Tuning an antibody Fv against HPr

The target is HPr, a small bacterial phosphocarrier protein, here from the Terrabacteria group. The site combines a short helix bearing exposed hydrophobic side chains with neighboring loops rich in polar and charged ones.

The HPr sequence: MPEIKVRIASPVGLHARPASQFVKAAARHGGPVSIARPGAEPVDARSMLSVLSLAIGHGEEVVITAEGDNADATLAELSRLVSTADA

The starting Fv: VH: QVQLVESGGGVVQPGGSLRLSCAASGFTSDGYNEHWVRQVPGKGLEWVAIIFGAGGEKYYADSVQGRFTISRDNSKKTLFLRMNSLRAEDTAVYYCAKNEGGPIHLHYWGQGTLVTVSS VL: DIQMTQSPSTLSASVGDRVTITCRASQGLFNSLAWYQQKPGKAPKLLIYKVSRLHSGVPSRFSGSGSGTEFTLTITSLQPEDFATYYCQQDNDYITFGQGTKVEIK

Modelled complex:
């Protein structure tokens, strides 16, 4: 199962508009997408409430996993979204 | 020893307003997600609203969106639900609840306060 | 929104019986499934979270399993104190509960 580790560049972390953009991009994938703190149990990256529950802050690292066709392309897009300091 | 105690329930006419409170004691942090969940007597559970501990985002069930407001006062460790434009179908026992982390699973519950919306 | 349907609605069993309650989701869930027990006049209590994880203090006769759209709560040896209503809950898309399963002890 493809996965990627990435640091969250957004000054507000995975909250507000950055979280909404991430969840929307994950939801466009044709299969499961998950996100976790390193070494922790994942949550569904397509669920806004689950992503917000992680309370991910600026500069924190996460592991994103995707399944199915185009998983690598989805992970690349999600990595770009969260690695940009654009709030 | 943690405890949640709801208050502010009562009888109100349709179209009226009410504010529920939930006093928290014994909690060592204020990073919990906080919820309102309601239950019509003799019926099942319905989630109403959440306010996130981190970030402070608020979400509501469709049935109450635009009429109810969740809020909290961290200095007094109190959660609120302001209910406007009340309808008969809002009659229920209202519980406050807390969770930490995700996925959301409600560790802590109060004992509930009854709201009756009746002519 | 995700609809949660429990079966059966009511179940009668004897002390010592193995009891299974099923919860079906209208869409696949990841690991966002919890089970609650509620006794009359009391608030619900968390039993199981993340499908199969026992909450602290919950007896080991309770277990959860399932994946995708179908999940089960099992009580391997029903005790008199297990008379209650049980609810499943998802948080994959907002939060919804099943309609409940009342377990009656005979």
């Amino acid at each position: 199962m493809p996965e990627i580790k990435v640091r969250i560049a957004s000054p507000v972390g995975l909250h507000a508009r950055p979280a909404s953009q991430f969840v929307k991009a994950a939801a466009r994938h044709g299969g499961p997408v998950s996100i976790a703190r390193p070494g922790a149990e994942p949550v569904d990256a397509r669920s806004m409430l689950s992503v917000l529950s992680l309370a991910i802050g600026h500069g924190e690292e996460v592991v994103i996993t995707a399944e199915g066709d185009n998983a690598d392309a989805t992970l690349a897009e999600l990595s770009r979204l969260v690695s940009t300091a654009d709030a | 020893q943690v405890q949640l105690v709801e208050s502010g329930g009562g009888v109100v006419q349709p179209g009226g307003s009410l504010r529920l409170s939930c006093a928290a004691s014994g909690f060592t942090s204020d990073g919990y997600n906080e919820h309102w969940v309601r239950q019509v007597p003799g019926k099942g559970l319905e989630w109403v609203a959440i306010i996130f501990g981190a970030g402070g985002e608020k979400y509501y069930a469709d049935s109450v969106q635009g009429r109810f407001t969740i809020s909290r006062d961290n200095s007094k460790k109190t959660l609120f639900l302001r209910m406007n434009s009340l309808r008969a179908e809002d009659t229920a026992v209202y519980y406050c609840a807390k969770n930490e982390g995700g996925p959301i699973h409600l560790h802590y519950w109060g004992q509930g306060t009854l709201v009756t919306v009746s002519s | 929104d995700i609809q949660m349907t429990q079966s059966p609605s009511t179940l009668s069993a004897s002390v010592g019986d193995r009891v299974t309650i099923t919860c079906r989701a209208s869409q696949g869930l990841f690991n966002s499934l919890a089970w609650y027990q509620q006794k009359p006049g009391k608030a619900p209590k968390l039993l199981i979270y993340k499908v199969s994880r026992l909450h602290s203090g919950v007896p080991s006769r309770f277990s959860g399993s399932g994946s995708g759209t179908e999940f089960t709560l099992t009580i391997t040896s029903l005790q008199p104190e297990d008379f209650a209503t049980y609810y499943c809950q998802q948080d994959n898309d907002y939060i919804t509960f099943g309609q409940g399963t009342k377990v009656e002890i005979k």

Numbering is sequential along each chain. Binder residues always carry VH or VL, and unlabelled residues belong to HPr. Each round mutates the reference, the best design so far. All structures and binding outcomes here are computed, with nothing measured in a lab.

Q: Round 1 combines VH E57G/P103K with VL N31G. VH E57 hydrogen bonds to H15 and the A16 backbone, VH P103 touches V43, and VL N31 bonds to the P42 backbone. What happens?

A: The variant scores far below the reference and cannot be placed reliably. Losing hydrogen bonds on both chains is a plausible cause, but the mutations cannot be judged separately.

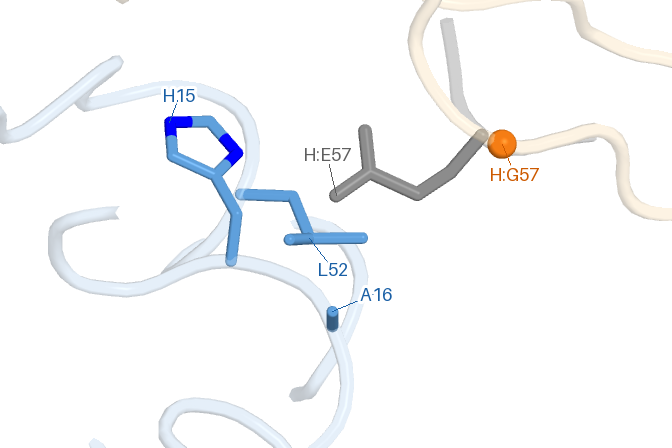
VH E57G on the earlier pose near H15, A16 and L52, with old side chains gray, new ones orange and HPr residues blue in all close-ups. Each close-up shows one of several predicted models, with close polar atoms joined by dashes; the text counts only contacts that most of the models share.

Q: VH F52 lies against L49, L52 and S53, and VL I95 also meets L49. How does round 2, VH F52W with VL I95V, fare?

A: Computed binding goes down sharply, leaving the pose uncertain. Tryptophan may crowd the helix, or valine may leave L49 less covered.

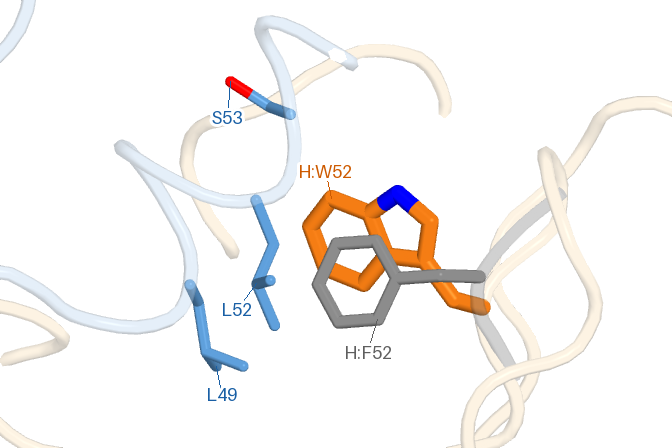
VH F52W beside L49, L52 and S53.

Q: Round 3 is VH Y59M, replacing a ring that rests on L49 and L52. What does methionine do?

A: It is predicted to be neutral, and the reference stays. Methionine keeps only L49. Elsewhere, VL N92 gains a backbone hydrogen bond with S50, while VL N31 loses its bond to P42 and VL R53 its packing against E41.

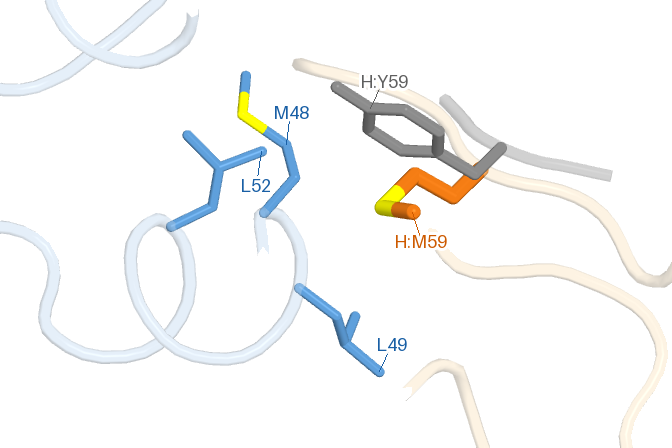
VH Y59M beside M48, L49 and L52.

Q: And what of round 4, VH Y59L, which swaps the same ring for a branched side chain?

A: It scores level with the reference and is not kept. Leucine also holds only L49, and the same two VL contacts go. A medium-sized hydrophobic residue appears sufficient here.

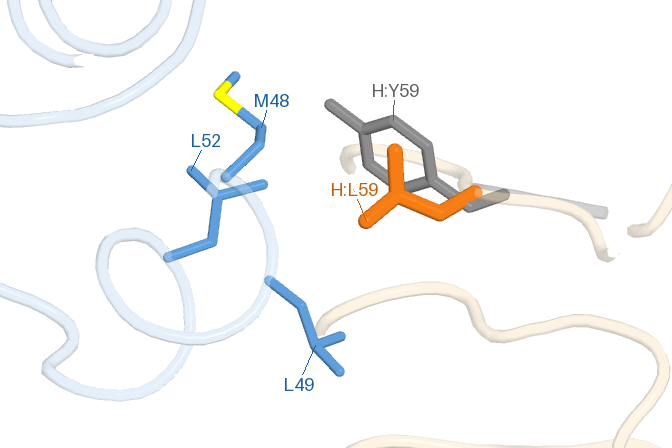
VH Y59L beside M48, L49 and L52.

Q: Round 5, VH Y59W/I104W, enlarges two residues that both touch L49. How does the complex respond?

A: The pair is predicted to destabilize it severely. No dependable pose emerges, so crowding around L49 is only a guess.

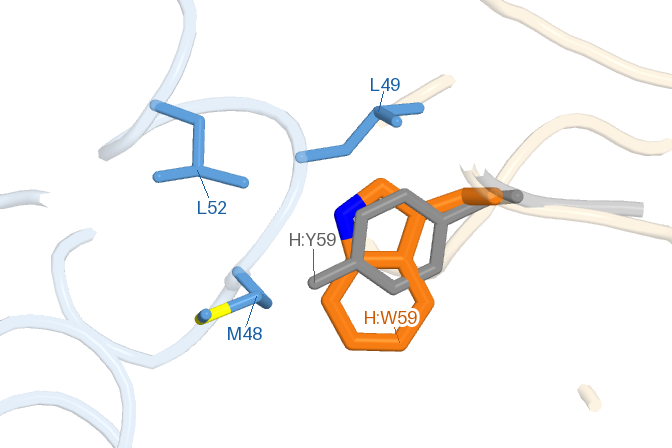
VH Y59W with M48, L49 and L52.

Q: In round 6, VH F52Y adds a hydroxyl to the ring over L49, L52 and S53, and VL Y94F removes one from a ring that grazes L49. What is the effect?

A: It is predicted to be strongly deleterious, with no trustworthy pose to explain why. A hydroxyl can be costly to bury or to lose, so either mutation could be responsible.

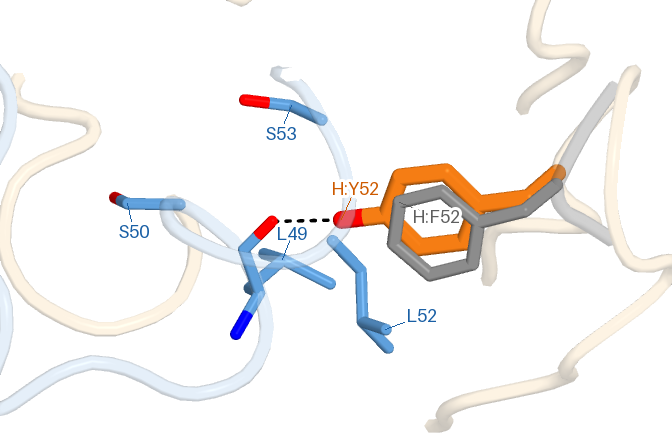
VH F52Y with L49, S50, L52 and S53.

Q: Round 7 joins VH F52R/Y59W to VL N92Y. Both VH rings cover L49 and L52, while VL N92 hydrogen bonds to D44 and, through its backbone, S47. Where does this land?

A: It scores far below the reference, and its placement is unresolved. Putting a charge against two leucines is one possible cost among several.

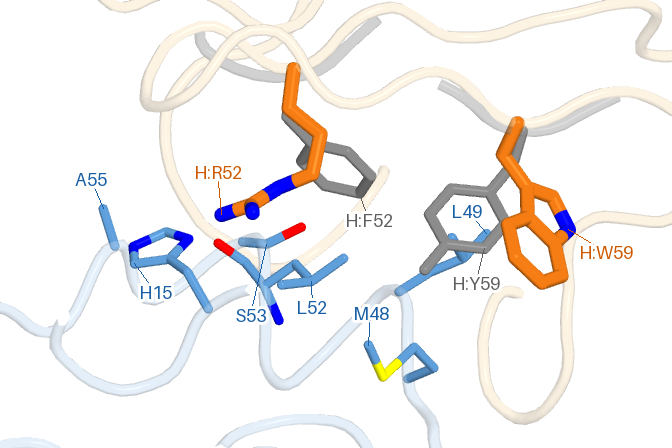
VH F52R/Y59W on the earlier pose, near M48, L49, L52 and S53.

Q: Round 8 makes VH A54R/G102N and VL N92K. VH A54 touches A55, VH G102 hardly reaches S53, and VL N92 bonds to D44 and S47. What follows?

A: Computed binding goes up, and all three mutations enter the reference. VH R54 hydrogen bonds to the A55 backbone, and VH N102 settles against V43 and S53. VL K92 keeps the S47 bond but loses D44. The new VH contacts may outweigh having VH R54 near R37 and VL K92 near R46, both pairings of positive charges.

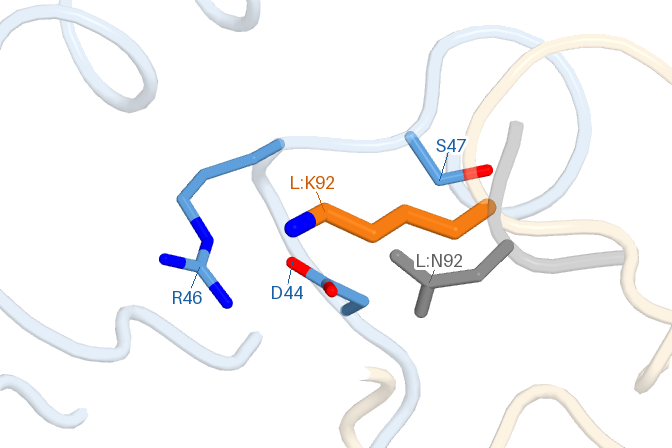
VL N92K beside D44, R46 and S47.

Q: Round 9 tries VH F52Y/Y59M with VL D91W. The VH rings together cover M48, L49, L52 and S53, and the VL D91 backbone bonds to S47. How does it compare?

A: The set is predicted to diminish binding. VH Y52 trades packing against L49 for a bond to its backbone, VH M59 holds only L49, and VL W91 meets S50 without the S47 bond. Thinner hydrophobic cover may contribute, although VH Y59M alone is neutral in the starting design.

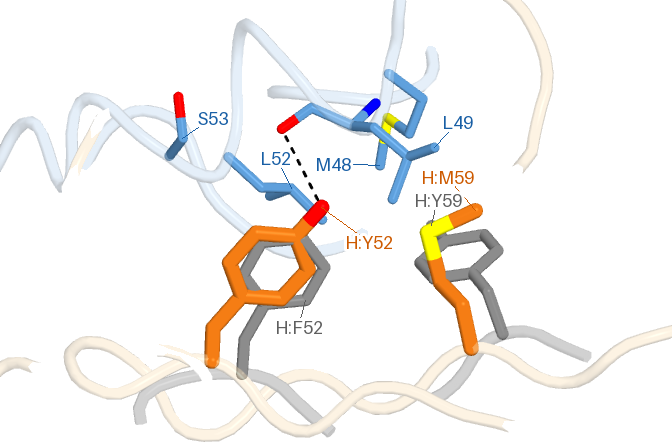
VH F52Y/Y59M with M48, L49, L52 and S53.

Q: VH I50 has no consistent contact with HPr, while VH R54 holds the A55 backbone. What does round 10, VH I50E/R54K, bring?

A: Computed binding drops steeply, and no pose is convincing. Glutamate may bury a charge in a hydrophobic spot, and lysine may not reproduce arginine's hydrogen bonding.

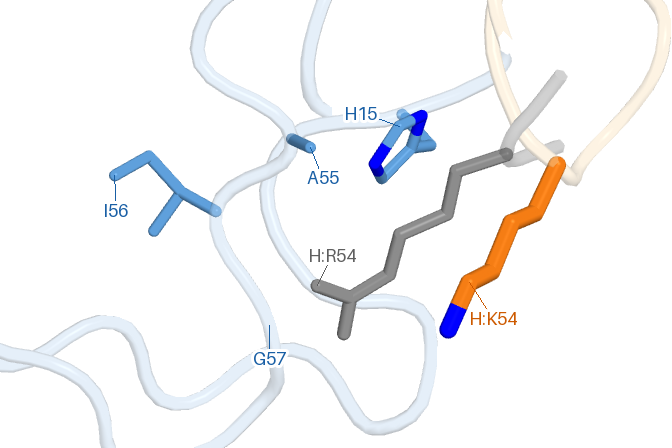
VH R54K on the earlier pose, near HPr's H15, A55, I56 and G57.

Q: Round 11 is VH E57N alone. The glutamate bonds to H15 and the A16 backbone and leans on L52. How does a shorter, uncharged residue do?

A: It scores below the reference. Asparagine keeps the H15 bond but loses A16 and L52, suggesting that glutamate's reach or charge matters.

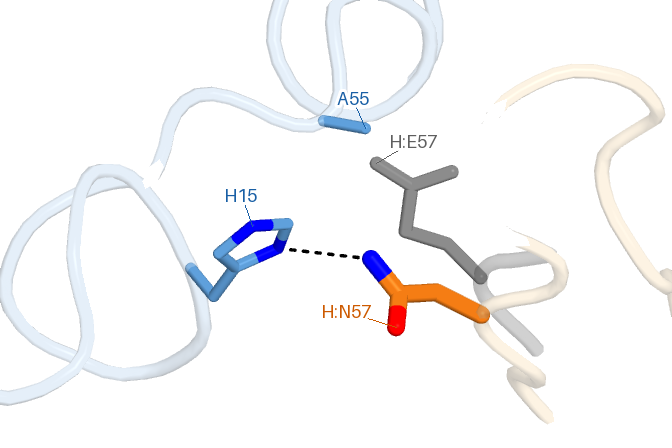
VH E57N near H15 and A55, with the old binder laid onto the new pose.

Q: Round 12 is VL S32L/K92L. VL S32 only brushes S50, and VL K92 sits near R46 with its backbone bonded to S47. What do two leucines do?

A: They are predicted to stabilize the complex and are carried forward. The pose shifts: VL L32 lies against D44 and S47, while VL L92 touches R46 and bonds to M48, backbone to backbone. VH N102 gains a hydrogen bond to S50, though VH E57 loses A16 and L52. Fuller packing along the loop around R46 probably helps.

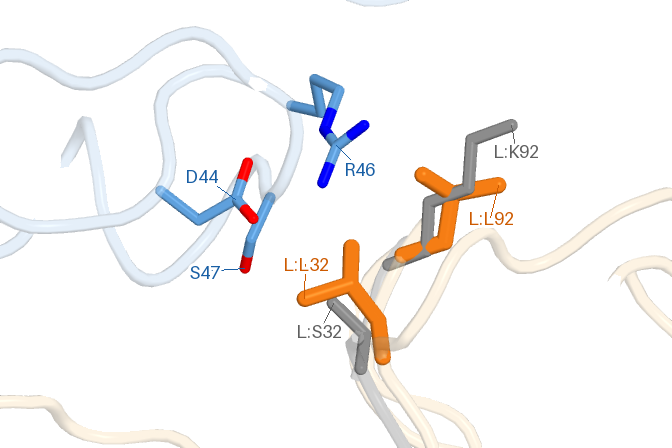
VL S32L/K92L near D44, R46 and S47, with the old binder laid onto the new pose.

Q: VH I50 now skims L49, VH R54 lies along R37, L54 and A55, and VH E57 bonds to H15. What comes of round 13, VH I50V/R54K/E57T?

A: The trio is predicted to be deleterious. All three new residues make only glancing contact, though VH Y59 picks up a bond to H15. The smaller side chains seem to fall short of HPr.

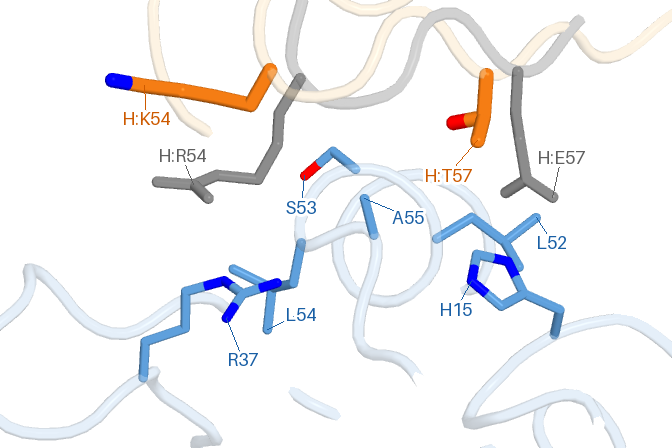
VH R54K/E57T with H15, R37, L52, S53, L54 and A55.

Q: Round 14, VL F30Y, adds a hydroxyl to a ring touching A27 and R46. Which way does the prediction move?

A: Computed binding goes down. Tyrosine keeps R46 but loses A27, and the bond from VH N102 to S50 disappears. The polar tip may be a poor partner for alanine's methyl group.

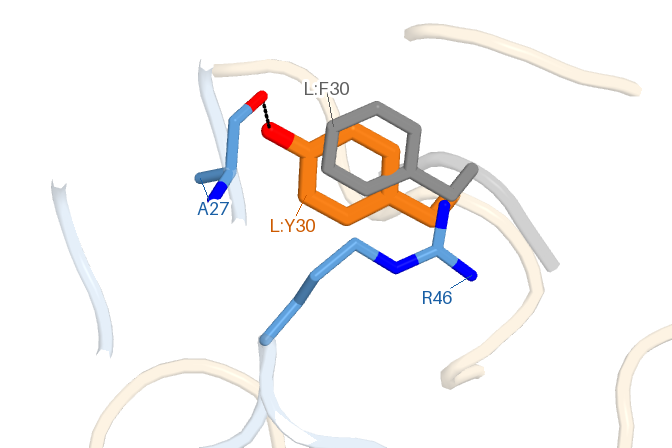
VL F30Y beside A27 and R46.

Q: Round 15, VL L92K, restores lysine where leucine touches R46 and bonds to the M48 backbone. What is the result?

A: The mutation is predicted to boost binding and joins the reference. Lysine keeps the backbone bond and gives up the R46 packing, so the contacts do not explain the gain. The new reference differs from that of round 8 only by VL S32L, which singles out that mutation as beneficial in the model.

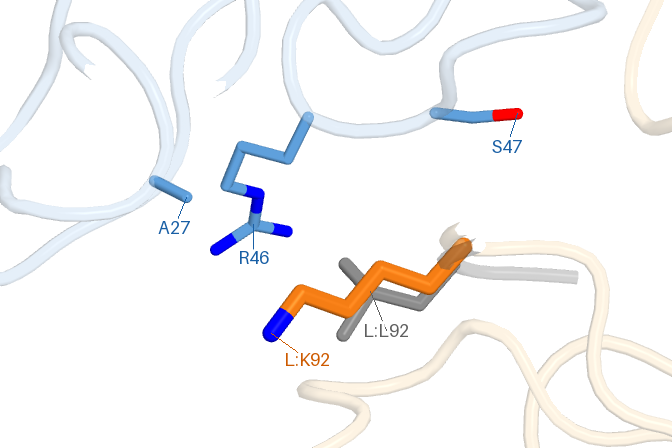
VL L92K with A27, R46 and S47.

Q: Round 16 makes VH G55K/P103R and VL N31D. The old residues make only faint contact: VH G55 with A55, VH P103 with S50, and VL N31 with D44 and R46. What do three charges do?

A: The variant scores below the reference. VH K55 bonds to the A55 backbone but sits near positive R37, and VL D31 forms a salt bridge with R46 but sits near negative D44. VH R103 finds no lasting partner. Repulsion may cancel the new bonds, and replacing glycine and proline may disturb the loops.

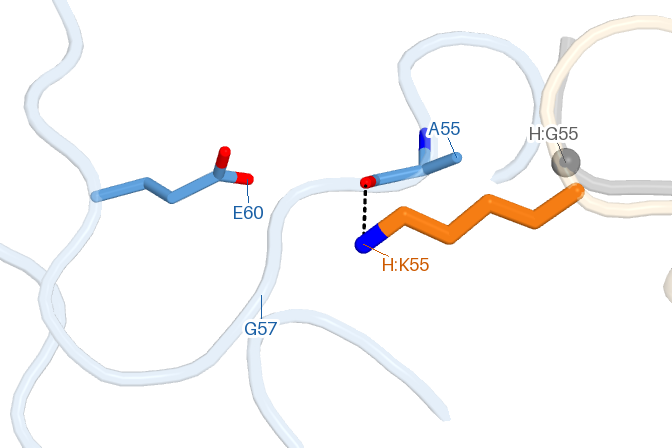
VH G55K near HPr's A55, G57 and E60.

Q: Round 17 is VL F30L/N31L/Y94T. VL F30 meets A27 and R46, VL N31 grazes D44 and R46, and VL Y94 covers M48 and L49. How does it turn out?

A: It is predicted to destabilize the complex greatly. In a shifted pose, VL L30 keeps only R46, VL L31 has no regular contact, and VL T94 scarcely reaches L49. VL L32 also loses S47. Removing two aromatic rings likely strips away too much packing.

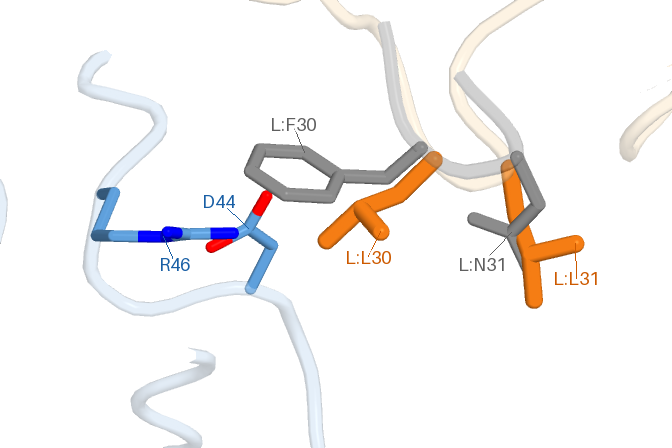
VL F30L/N31L near D44 and R46, with the old binder laid onto the new pose.

The best design overall is the reference from round 15, carrying VH A54R/G102N and VL S32L/N92K. It scores far above the start, and its interface is predicted with confidence.

Its sequence: VH: QVQLVESGGGVVQPGGSLRLSCAASGFTSDGYNEHWVRQVPGKGLEWVAIIFGRGGEKYYADSVQGRFTISRDNSKKTLFLRMNSLRAEDTAVYYCAKNEGNPIHLHYWGQGTLVTVSS VL: DIQMTQSPSTLSASVGDRVTITCRASQGLFNLLAWYQQKPGKAPKLLIYKVSRLHSGVPSRFSGSGSGTEFTLTITSLQPEDFATYYCQQDKDYITFGQGTKVEIK

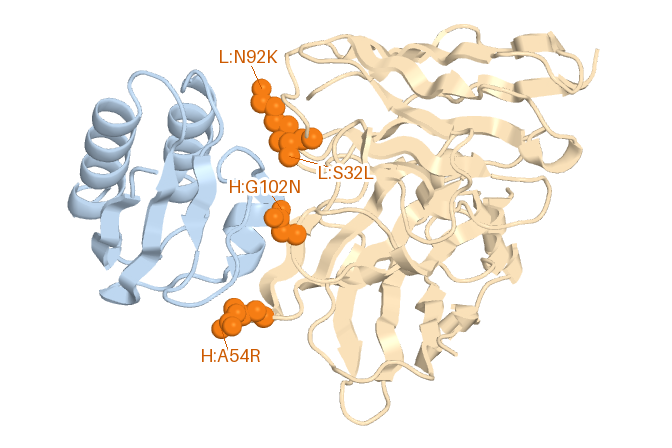
The final complex, with HPr pale blue, the Fv pale orange and side chains that differ from the start as orange spheres.

The predictions favor a close hydrophobic fit over M48, L49 and L52, supplied by VH F52, VH Y59, VH I104, VL Y94 and VL I95. VH position 59 accepts methionine or leucine in the starting design. Every variant replacing VH F52 scores lower, though always alongside other mutations.

Around that core, they favor a long glutamate at VH 57 for H15, arginine at VH 54 along R37 and A55, and asparagine at VH 102 for V43 and S50, although the last two arrive together. They prefer phenylalanine over tyrosine at VL 30, leucine over serine at VL 32, and lysine over leucine at VL 92, with the backbones of VL 91 and VL 92 bonding to S47 and M48.

The modelled results argue against combinations that add bulk or charge over the helix, shorten the side chains reaching H15 and A55, or remove the VL rings. Extra charges at the rim deserve caution, since D44 and R46 lie so close that attracting one can mean repelling the other.